The surface this binder covers is a mostly helical patch on a pentatricopeptide repeat superfamily protein from Rosaceae. Isoleucines, leucines and valines make much of it oily, with several lysines and a glutamate adding charge.

The target's sequence: MEGKKLDVNIVIYTILIEGLCIAGKIESARVLFRGLSSKGLQPNARTYNIMIKGLCIGGLTCEAEKLLTEMEEKVCSPDGYSYNIIIQGFINNNETDRAMELIQQMVERGSLRMHQLQN

The starting design, a 90-residue minibinder: MLSEEEEVIIIEVWKEGLIKRLKKLIDELNKNPEKEEEIIKEIAYFLKSVIDIVGDNDNPALIYMFKDIVEVMVKELPEEVLIKIIKLLN

The predicted pose of the binder on its target:
């Protein structure tokens, strides 16, 4: 029962975070996201992706990158969608060098996997 | 016993009432800056009540209702007010 209630509550608070991000209220979204632990809630991959996207829209690309790292450490490896969000965020914020570094990392990861499959 | 159609209608009527109450609180905030702290507390209690009801019920229609209520709130309120509301949810 408590596990189901916690899952529903993270969905509800993720909706609130998303609404704040879409409306451009990024600081409010940050405060709510960081307050989830005090409510006993663990952000899931969707929660992280929504917050990363909002940070990028708000120009907070350094924090978005830190959150991507945190997601990998606490929840799961970021997927192609997560990387696409932050790469687009870097490009839209004129941080093309950072975007190219991350793209190169993705190519190397894909190249290693494809190289291994071919071998 | 309510049909799915009757339940959706009831939730829509309830949503309209909740949105009207929220908009009234926002209007009072704009008209009465001296009562800002009091009205922000009322909005926070309103939001917490809705969150609790939606969280206590396994009903997708209530989730959609919540999304609509959130959209009104985040569009109508300035960010400094929203931060105060969010901190009161803790």
């Amino acid at each position: 029962m408590e596990g189901k209630k916690l899952d529903v509550n993270i969905v509800i608070y993720t909706i609130l975070i998303e609404g704040l991000c879409i409306a451009g209220k990024i600081e409010s979204a940050r405060v709510l996201f960081r307050g989830l632990s005090s409510k006993g809630l663990q952000p899931n991959a969707r929660t992280y992706n929504i917050m990363i996207k909002g940070l990028c829209i708000g120009g907070l690309t350094c924090e978005a990158e830190k959150l991507l790292t945190e997601m990998e450490e606490k929840v799961c490896s970021p997927d192609g969608y997560s990387y696409n969000i932050i790469i687009q965020g870097f490009i839209n914020n004129n941080e093309t060098d950072r975007a190219m570094e991350l793209i190169q990392q993705m190519v190397e990861r894909g190249s290693l996997r494809m190289h291994q499959l071919q071998n | 016993m309510l049909s799915e159609e009757e339940e959706v209608i009831i939730i829509e009527v309830w949503k309209e009432g909740l949105i009207k109450r929220l908009k009234k609180l926002i209007d009072e905030l704009n008209k009465n800056p001296e009562k800002e702290e009091e009205i922000i507390k009322e909005i926070a209690y309103f939001l917490k009540s809705v969150i609790d009801i939606v969280g206590d019920n396994d009903n997708p229609a209530l989730i959609y209702m919540f999304k609509d209520i959130v959209e009104v709130m985040v569009k109508e309120l300035p960010e400094e007010v929203l931060i105060k509301i969010i901190k009161l949810l803790n």

Every structure and outcome here was computed, with no affinity measured at the bench. In the starting model, the binder met the target through its second, third and fourth helices and nearby loops. In each round, a script mutated the best design so far.

Round 1 tried I51K+F66L+L82I, and the prediction was strongly unfavorable. Binder I51 had rested against target I12 and Y13, F66 against target I12 and I15, and L82 against target L20 and K25. The variant could not be placed reliably. A charge among oily side chains is a plausible cause, though any of the mutations could have contributed.

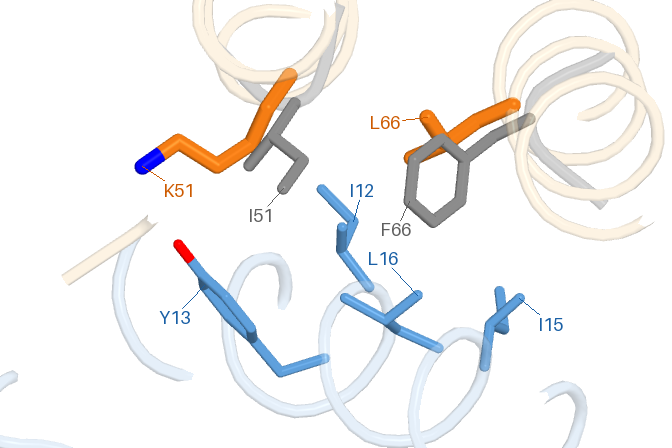
I51K+F66L overlaid on the earlier pose, with old side chains gray, new ones orange, and target I12, Y13, I15 and L16 blue. In every panel, a dashed line is a polar contact in that particular model; the text follows the consensus of the predictions, so the two can differ.

The short version for round 2, I51H: much worse predicted binding. This change in helix 2 was enough by itself to leave the docking uncertain. Histidine is flatter and more polar than isoleucine, and probably a poor partner for target I12 and Y13.

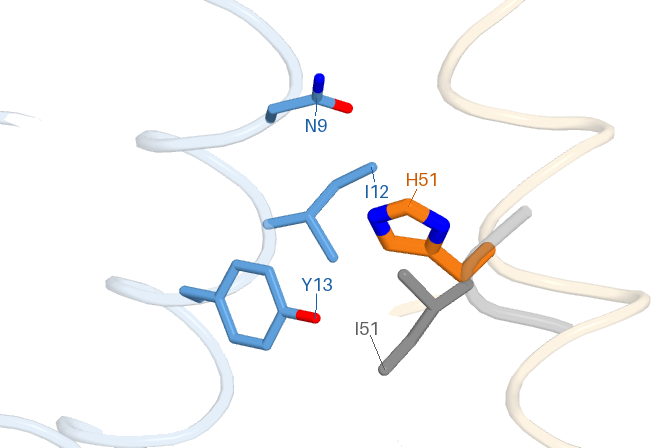
I51H beside target N9, I12 and Y13.

Summary for round 3, D58N+K75E+L82Q: a large predicted setback, with no dependable complex. Binder D58 and K75 had only grazed target K4 and K25, respectively, while L82 sat against target L20 and K25. That makes the polar glutamine the natural suspect, but it was not tested alone.

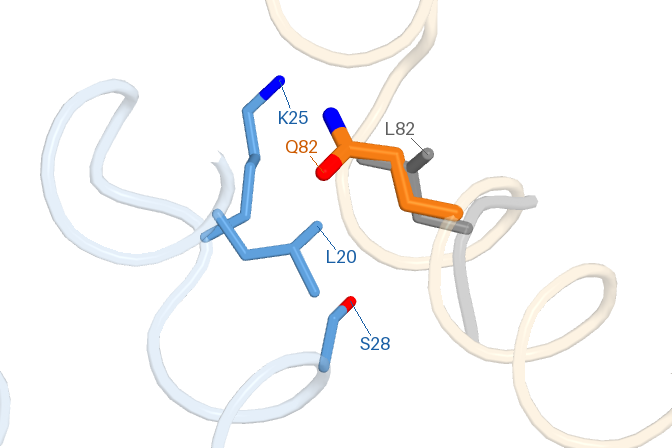
L82Q overlaid on the earlier pose, with target L20, K25 and S28.

In round 4, A61F+E76R+N90Q had essentially no predicted effect. Binder positions 61 and 76, in helix 3, made no consistent contact before or after. The terminal N90 had hydrogen-bonded to target K39, whereas glutamine merely brushed that area, suggesting the bond was dispensable. The starting design stayed.

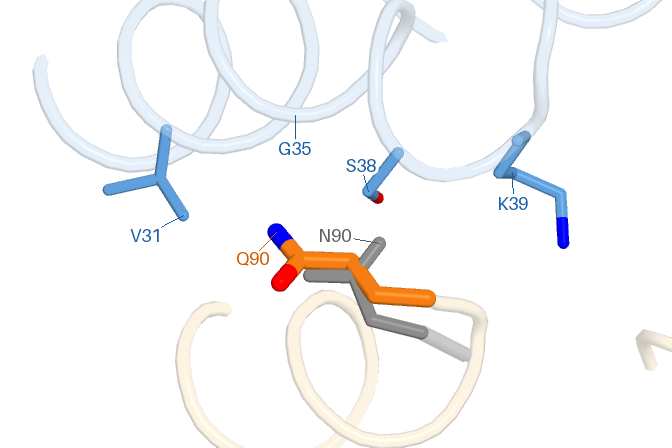
N90Q near target V31, G35, S38 and K39.

The short version for round 5, V70Y: binding was expected to be far worse. Binder V70, in helix 3, had nestled against target L16, and with tyrosine no convincing arrangement emerged. The large ring probably needed more room than the facing helices allowed.

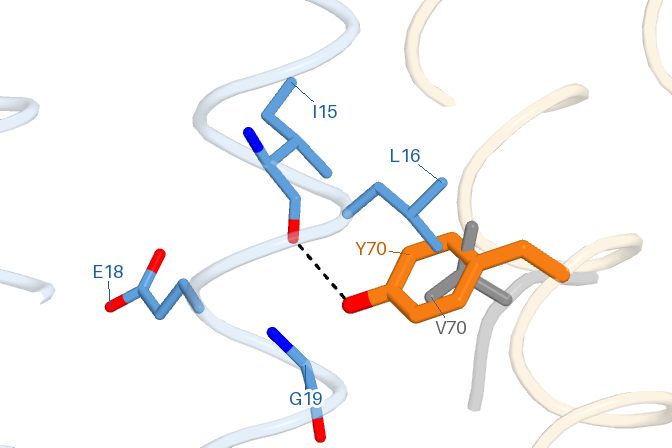
V70Y with target I15, L16, E18 and G19.

Round 6, V54M+F66L+L82F, amounted to a major computed setback. Binder V54 and F66 had shared target I12, and L82 had covered target L20. All the replacements were hydrophobic, yet the binder's placement became unreliable. Shape seems to matter as well as oiliness, though the blame cannot be divided.

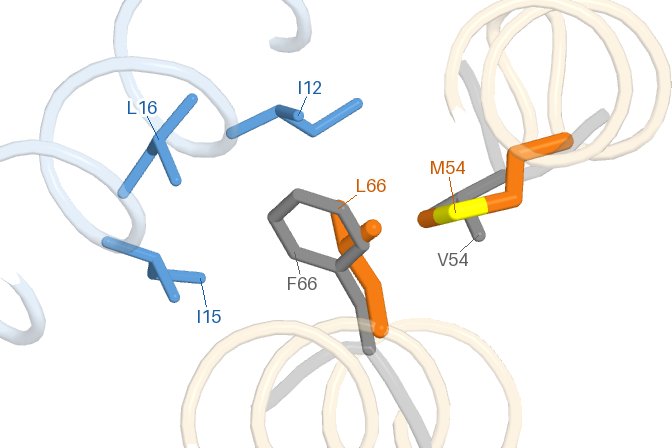
V54M+F66L overlaid on the earlier pose, with target I12, I15 and L16.

For round 7, I86S+K87R+L89D, the prediction was sharply unfavorable. Binder I86 had leaned on target V31 and L32, K87 had touched target V31, and the backbone of L89 had hydrogen-bonded to target K39. No trustworthy complex remained, perhaps because serine and aspartate stripped hydrophobic surface from the binder's C-terminal end.

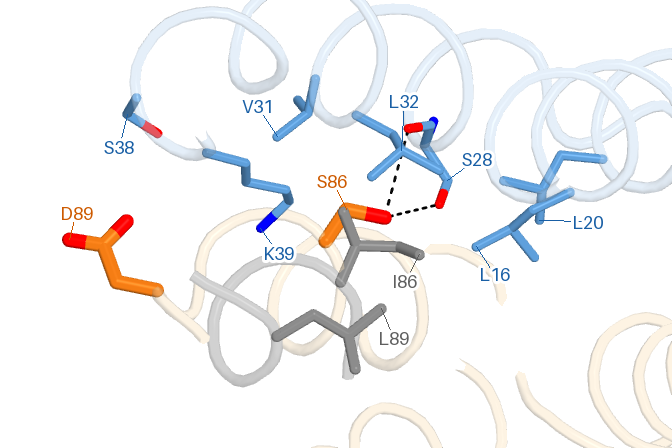
I86S+L89D with target L16, L20, S28, V31, L32, S38 and K39.

The short version for round 8, V74A: better predicted binding. In helix 3, valine had contacted target G19, L20 and A23. Alanine kept the contact with target L20 and the backbone hydrogen bond to target K25. Meanwhile, binder V70 reached target G19 and binder I86 reached target L20. Trimming one side chain may have let the surrounding helices settle closer. V74A was carried forward.

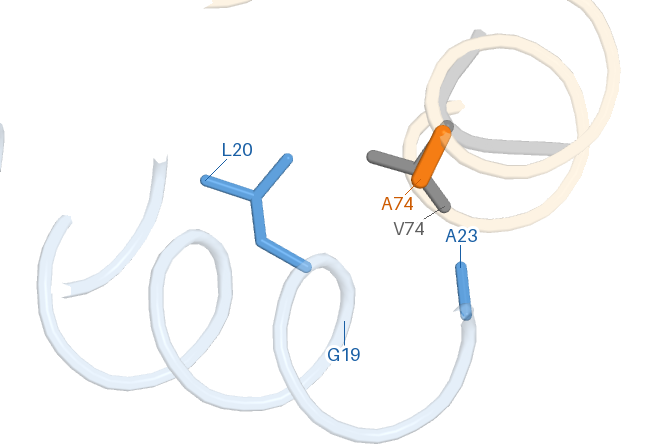
V74A facing target G19, L20 and A23.

Summary for round 9, D58N: a neutral change in the model. Neither aspartate nor asparagine in this binder loop held a steady contact, so the charge presumably mattered little to the interface. The mutation was not kept.

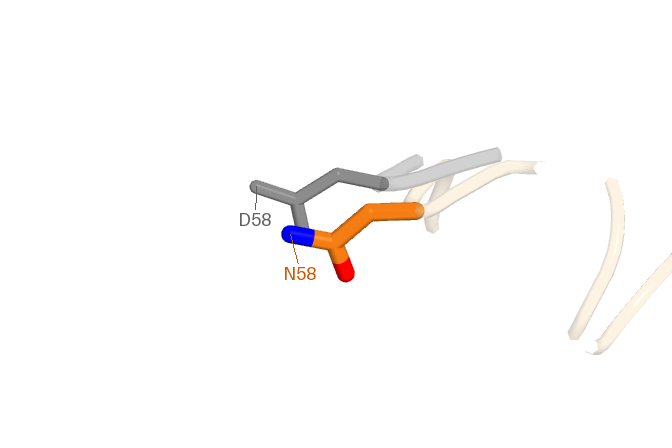
D58N, with no target residue near enough to draw.

Round 10 tried K67R, with no real effect on the prediction. Like lysine, arginine in helix 3 lay against target I15. It added a salt bridge to target E18, but also approached the positively charged target R46. Attraction and repulsion may have cancelled, and the binder kept K67.

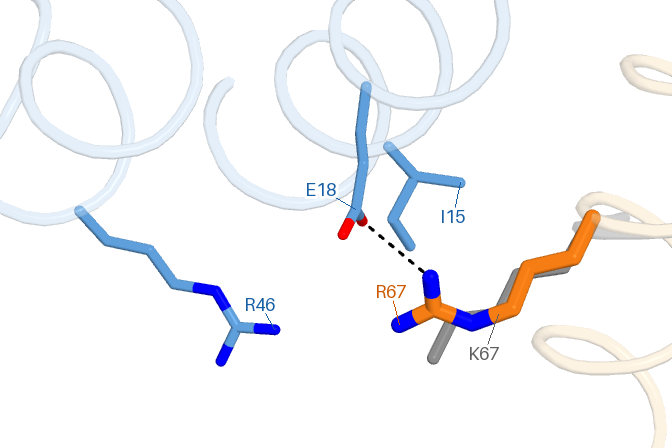
K67R among target I15, E18 and R46.

The short version for round 11, G55R+D58N+I83L: worse predicted binding. Binder G55 had scarcely reached the target, whereas arginine spread across target K5, V8, N9 and I12. N58 grazed target K4, and L83 added target V31 to its position's contacts with target E27 and S28. Elsewhere, binder E79 gained a hydrogen bond to target S28 but lost one to the backbone of target I26, and binder K87 left target V31. The added contacts may have disturbed the existing fit.

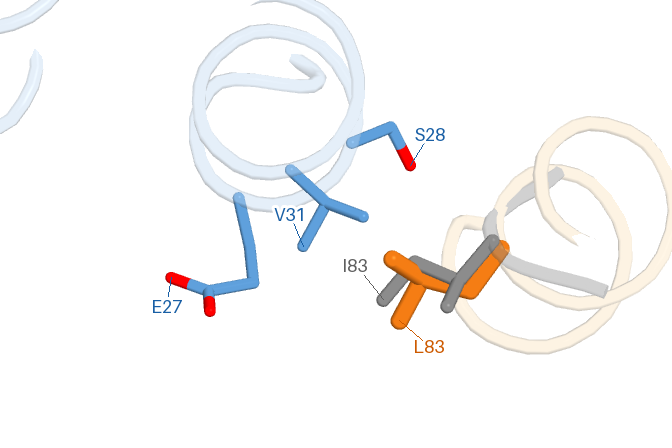
I83L beside target E27, S28 and V31.

Round 12, L77V+I83F+N90H, added up to a large predicted setback, leaving the docking unresolved. The backbone of binder L77 had bonded to target K25, I83 had rested on target E27 and S28, and N90 had been marginal. A bulky ring at 83 or a branched valine in the loop could have upset that corner.

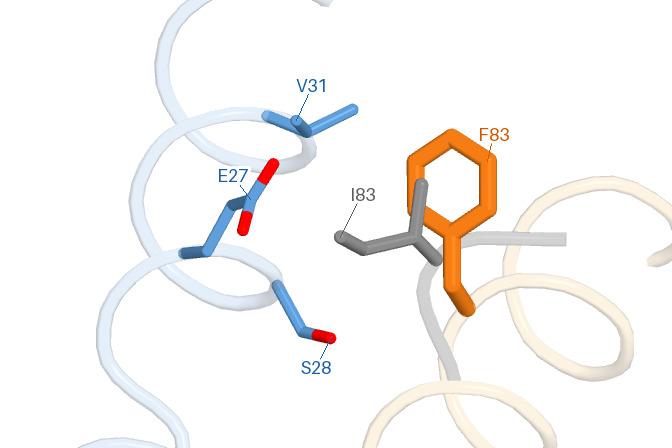
I83F beside target E27, S28 and V31.

In round 13, I51M+V70K+M73Q was computed to be highly unfavorable. Binder I51 had met target I12 and Y13, V70 had met target L16 and G19, and M73 had skimmed target L16. The variant had no reliable placement. Lysine at 70, like tyrosine earlier, may have been too large and polar, although its effect was not isolated.

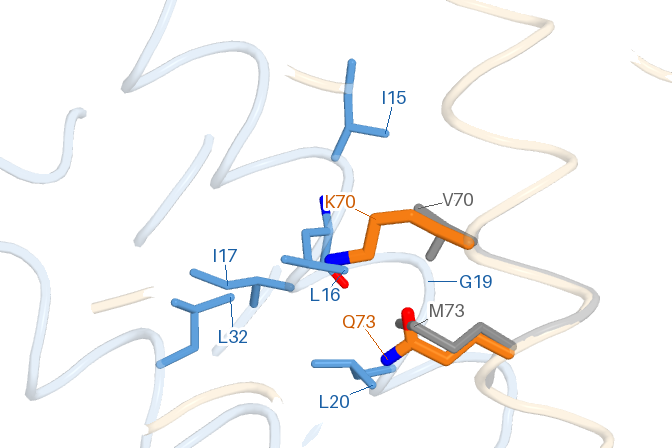
V70K+M73Q overlaid on the earlier pose, with target I15, L16, I17, G19, L20 and L32.

The short version for round 14, A74V+K75A+L77R: far weaker expected binding, with no credible complex. Binder A74 and L77 had both offered backbone hydrogen bonds to target K25, while K75 made only glancing contact. Restoring valine reversed the earlier gain, but the starting design had docked with it, so the other mutations probably contributed.

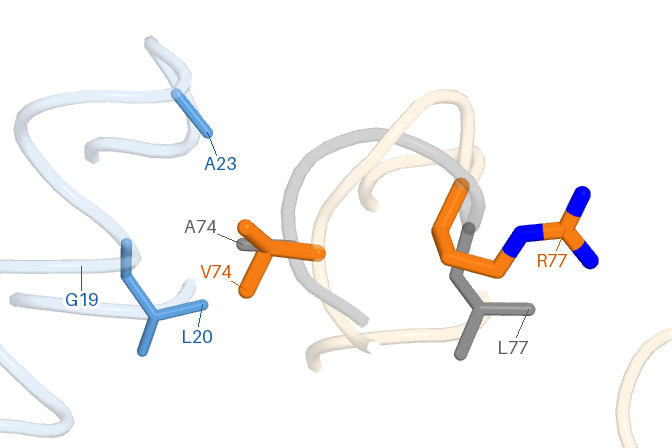
A74V+L77R with target G19, L20 and A23.

Summary for round 15, E79L: a severe predicted setback. Binder E79, in helix 4, had hydrogen-bonded to the backbone of target I26, E27 and S28. These residues begin a helix, where exposed backbone NH groups welcome a negative carboxylate. Leucine cannot cap a helix this way, which likely explains why the binder's position became uncertain.

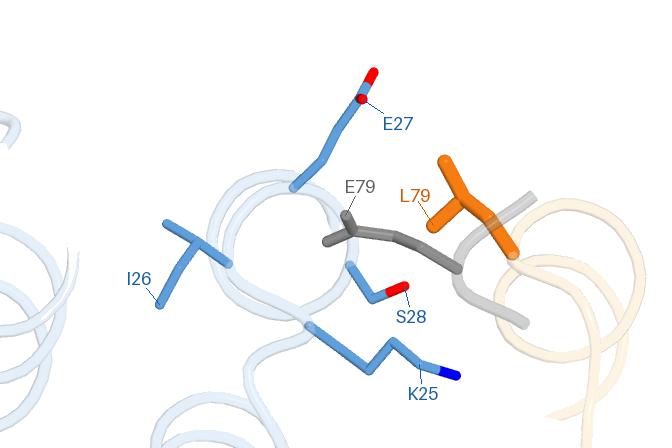
E79L with target K25, I26, E27 and S28.

Round 16 brought D58N+K75V+L88N, and the prediction was favorable. Binder positions 58 and 88 had no steady contact before or after, and valine at 75 only brushed target A23 and K25, as lysine had. Binder L89 gained a contact with target Y13, while I86 lost target L20. These contacts do not clearly explain the gain. Removing a positive charge near target K25 might have helped, and D58N alone had been neutral. All three mutations were carried forward.

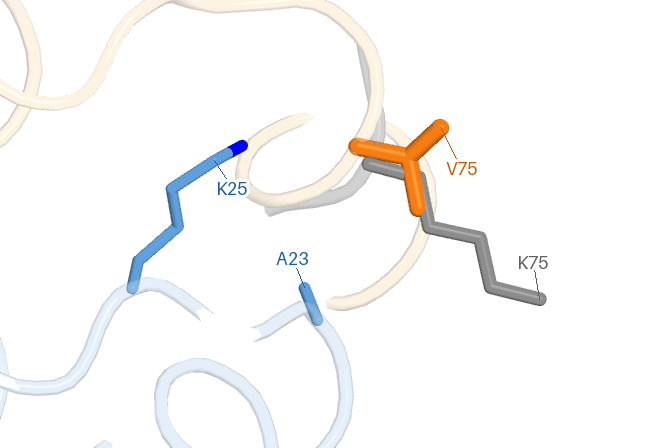
K75V near target A23 and K25.

The short version for round 17, E79D: about the same predicted binding. The shorter aspartate no longer bonded to the backbone of target I26, but still capped target E27 and S28 and formed further hydrogen bonds with that serine. Binder I83 also gained a backbone bond to target S28, while L89 lost target Y13. Set beside E79L, this suggests that the carboxylate mattered more than its reach. E79 stayed.

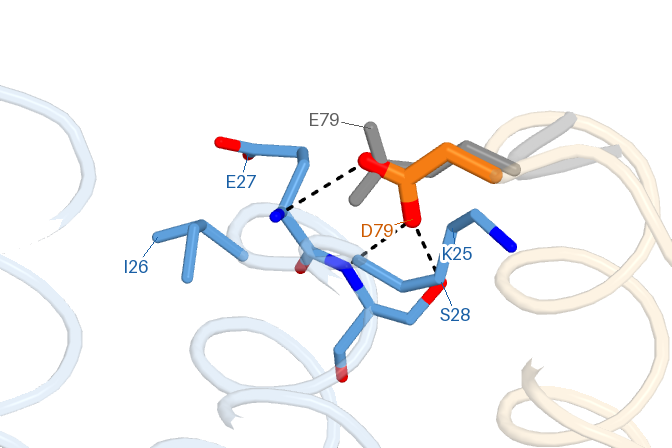
E79D with target K25, I26, E27 and S28.

The best design overall was that of round 16, carrying D58N+V74A+K75V+L88N: MLSEEEEVIIIEVWKEGLIKRLKKLIDELNKNPEKEEEIIKEIAYFLKSVIDIVGDNNNPALIYMFKDIVEVMAVELPEEVLIKIIKNLN

It had a confidently modelled interface and was predicted to be far better than the start.

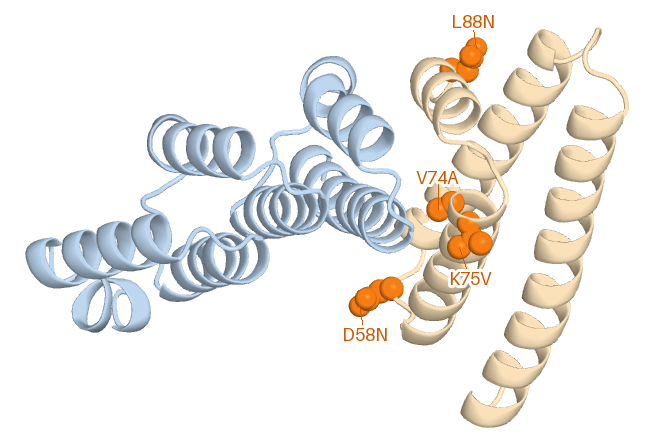
The whole final complex, with the target pale blue, the binder pale orange and the side chains of D58N+V74A+K75V+L88N as orange spheres.

So what does this target want? The predictions favor a closely fitted hydrophobic face. Binder I51, V54 and F66 gather around target I12, with I63 and K67 against target I15. Binder V70 covers target L16 and G19, and L82, I83 and I86 extend the face across target L20, S28, V31 and L32. Single mutations make the clearest case for an aliphatic side chain at binder position 51, a compact one at 70 and a small alanine at 74. The evidence at 54, 66, 82, 83 and 86 comes only from combined mutations.

Among polar contacts, the predictions favor glutamate or aspartate at binder position 79 to cap the target helix. The best model also retains backbone hydrogen bonds from binder 74 and 77 to target K25 and from binder 89 to target K39, plus a salt bridge between binder D56 and target K5. The things to avoid appear to be polar or oversized side chains in the oily face and a nonpolar residue at the cap. Extra contacts alone did not ensure a better prediction, so each should be weighed against nearby like charges and whatever it displaces.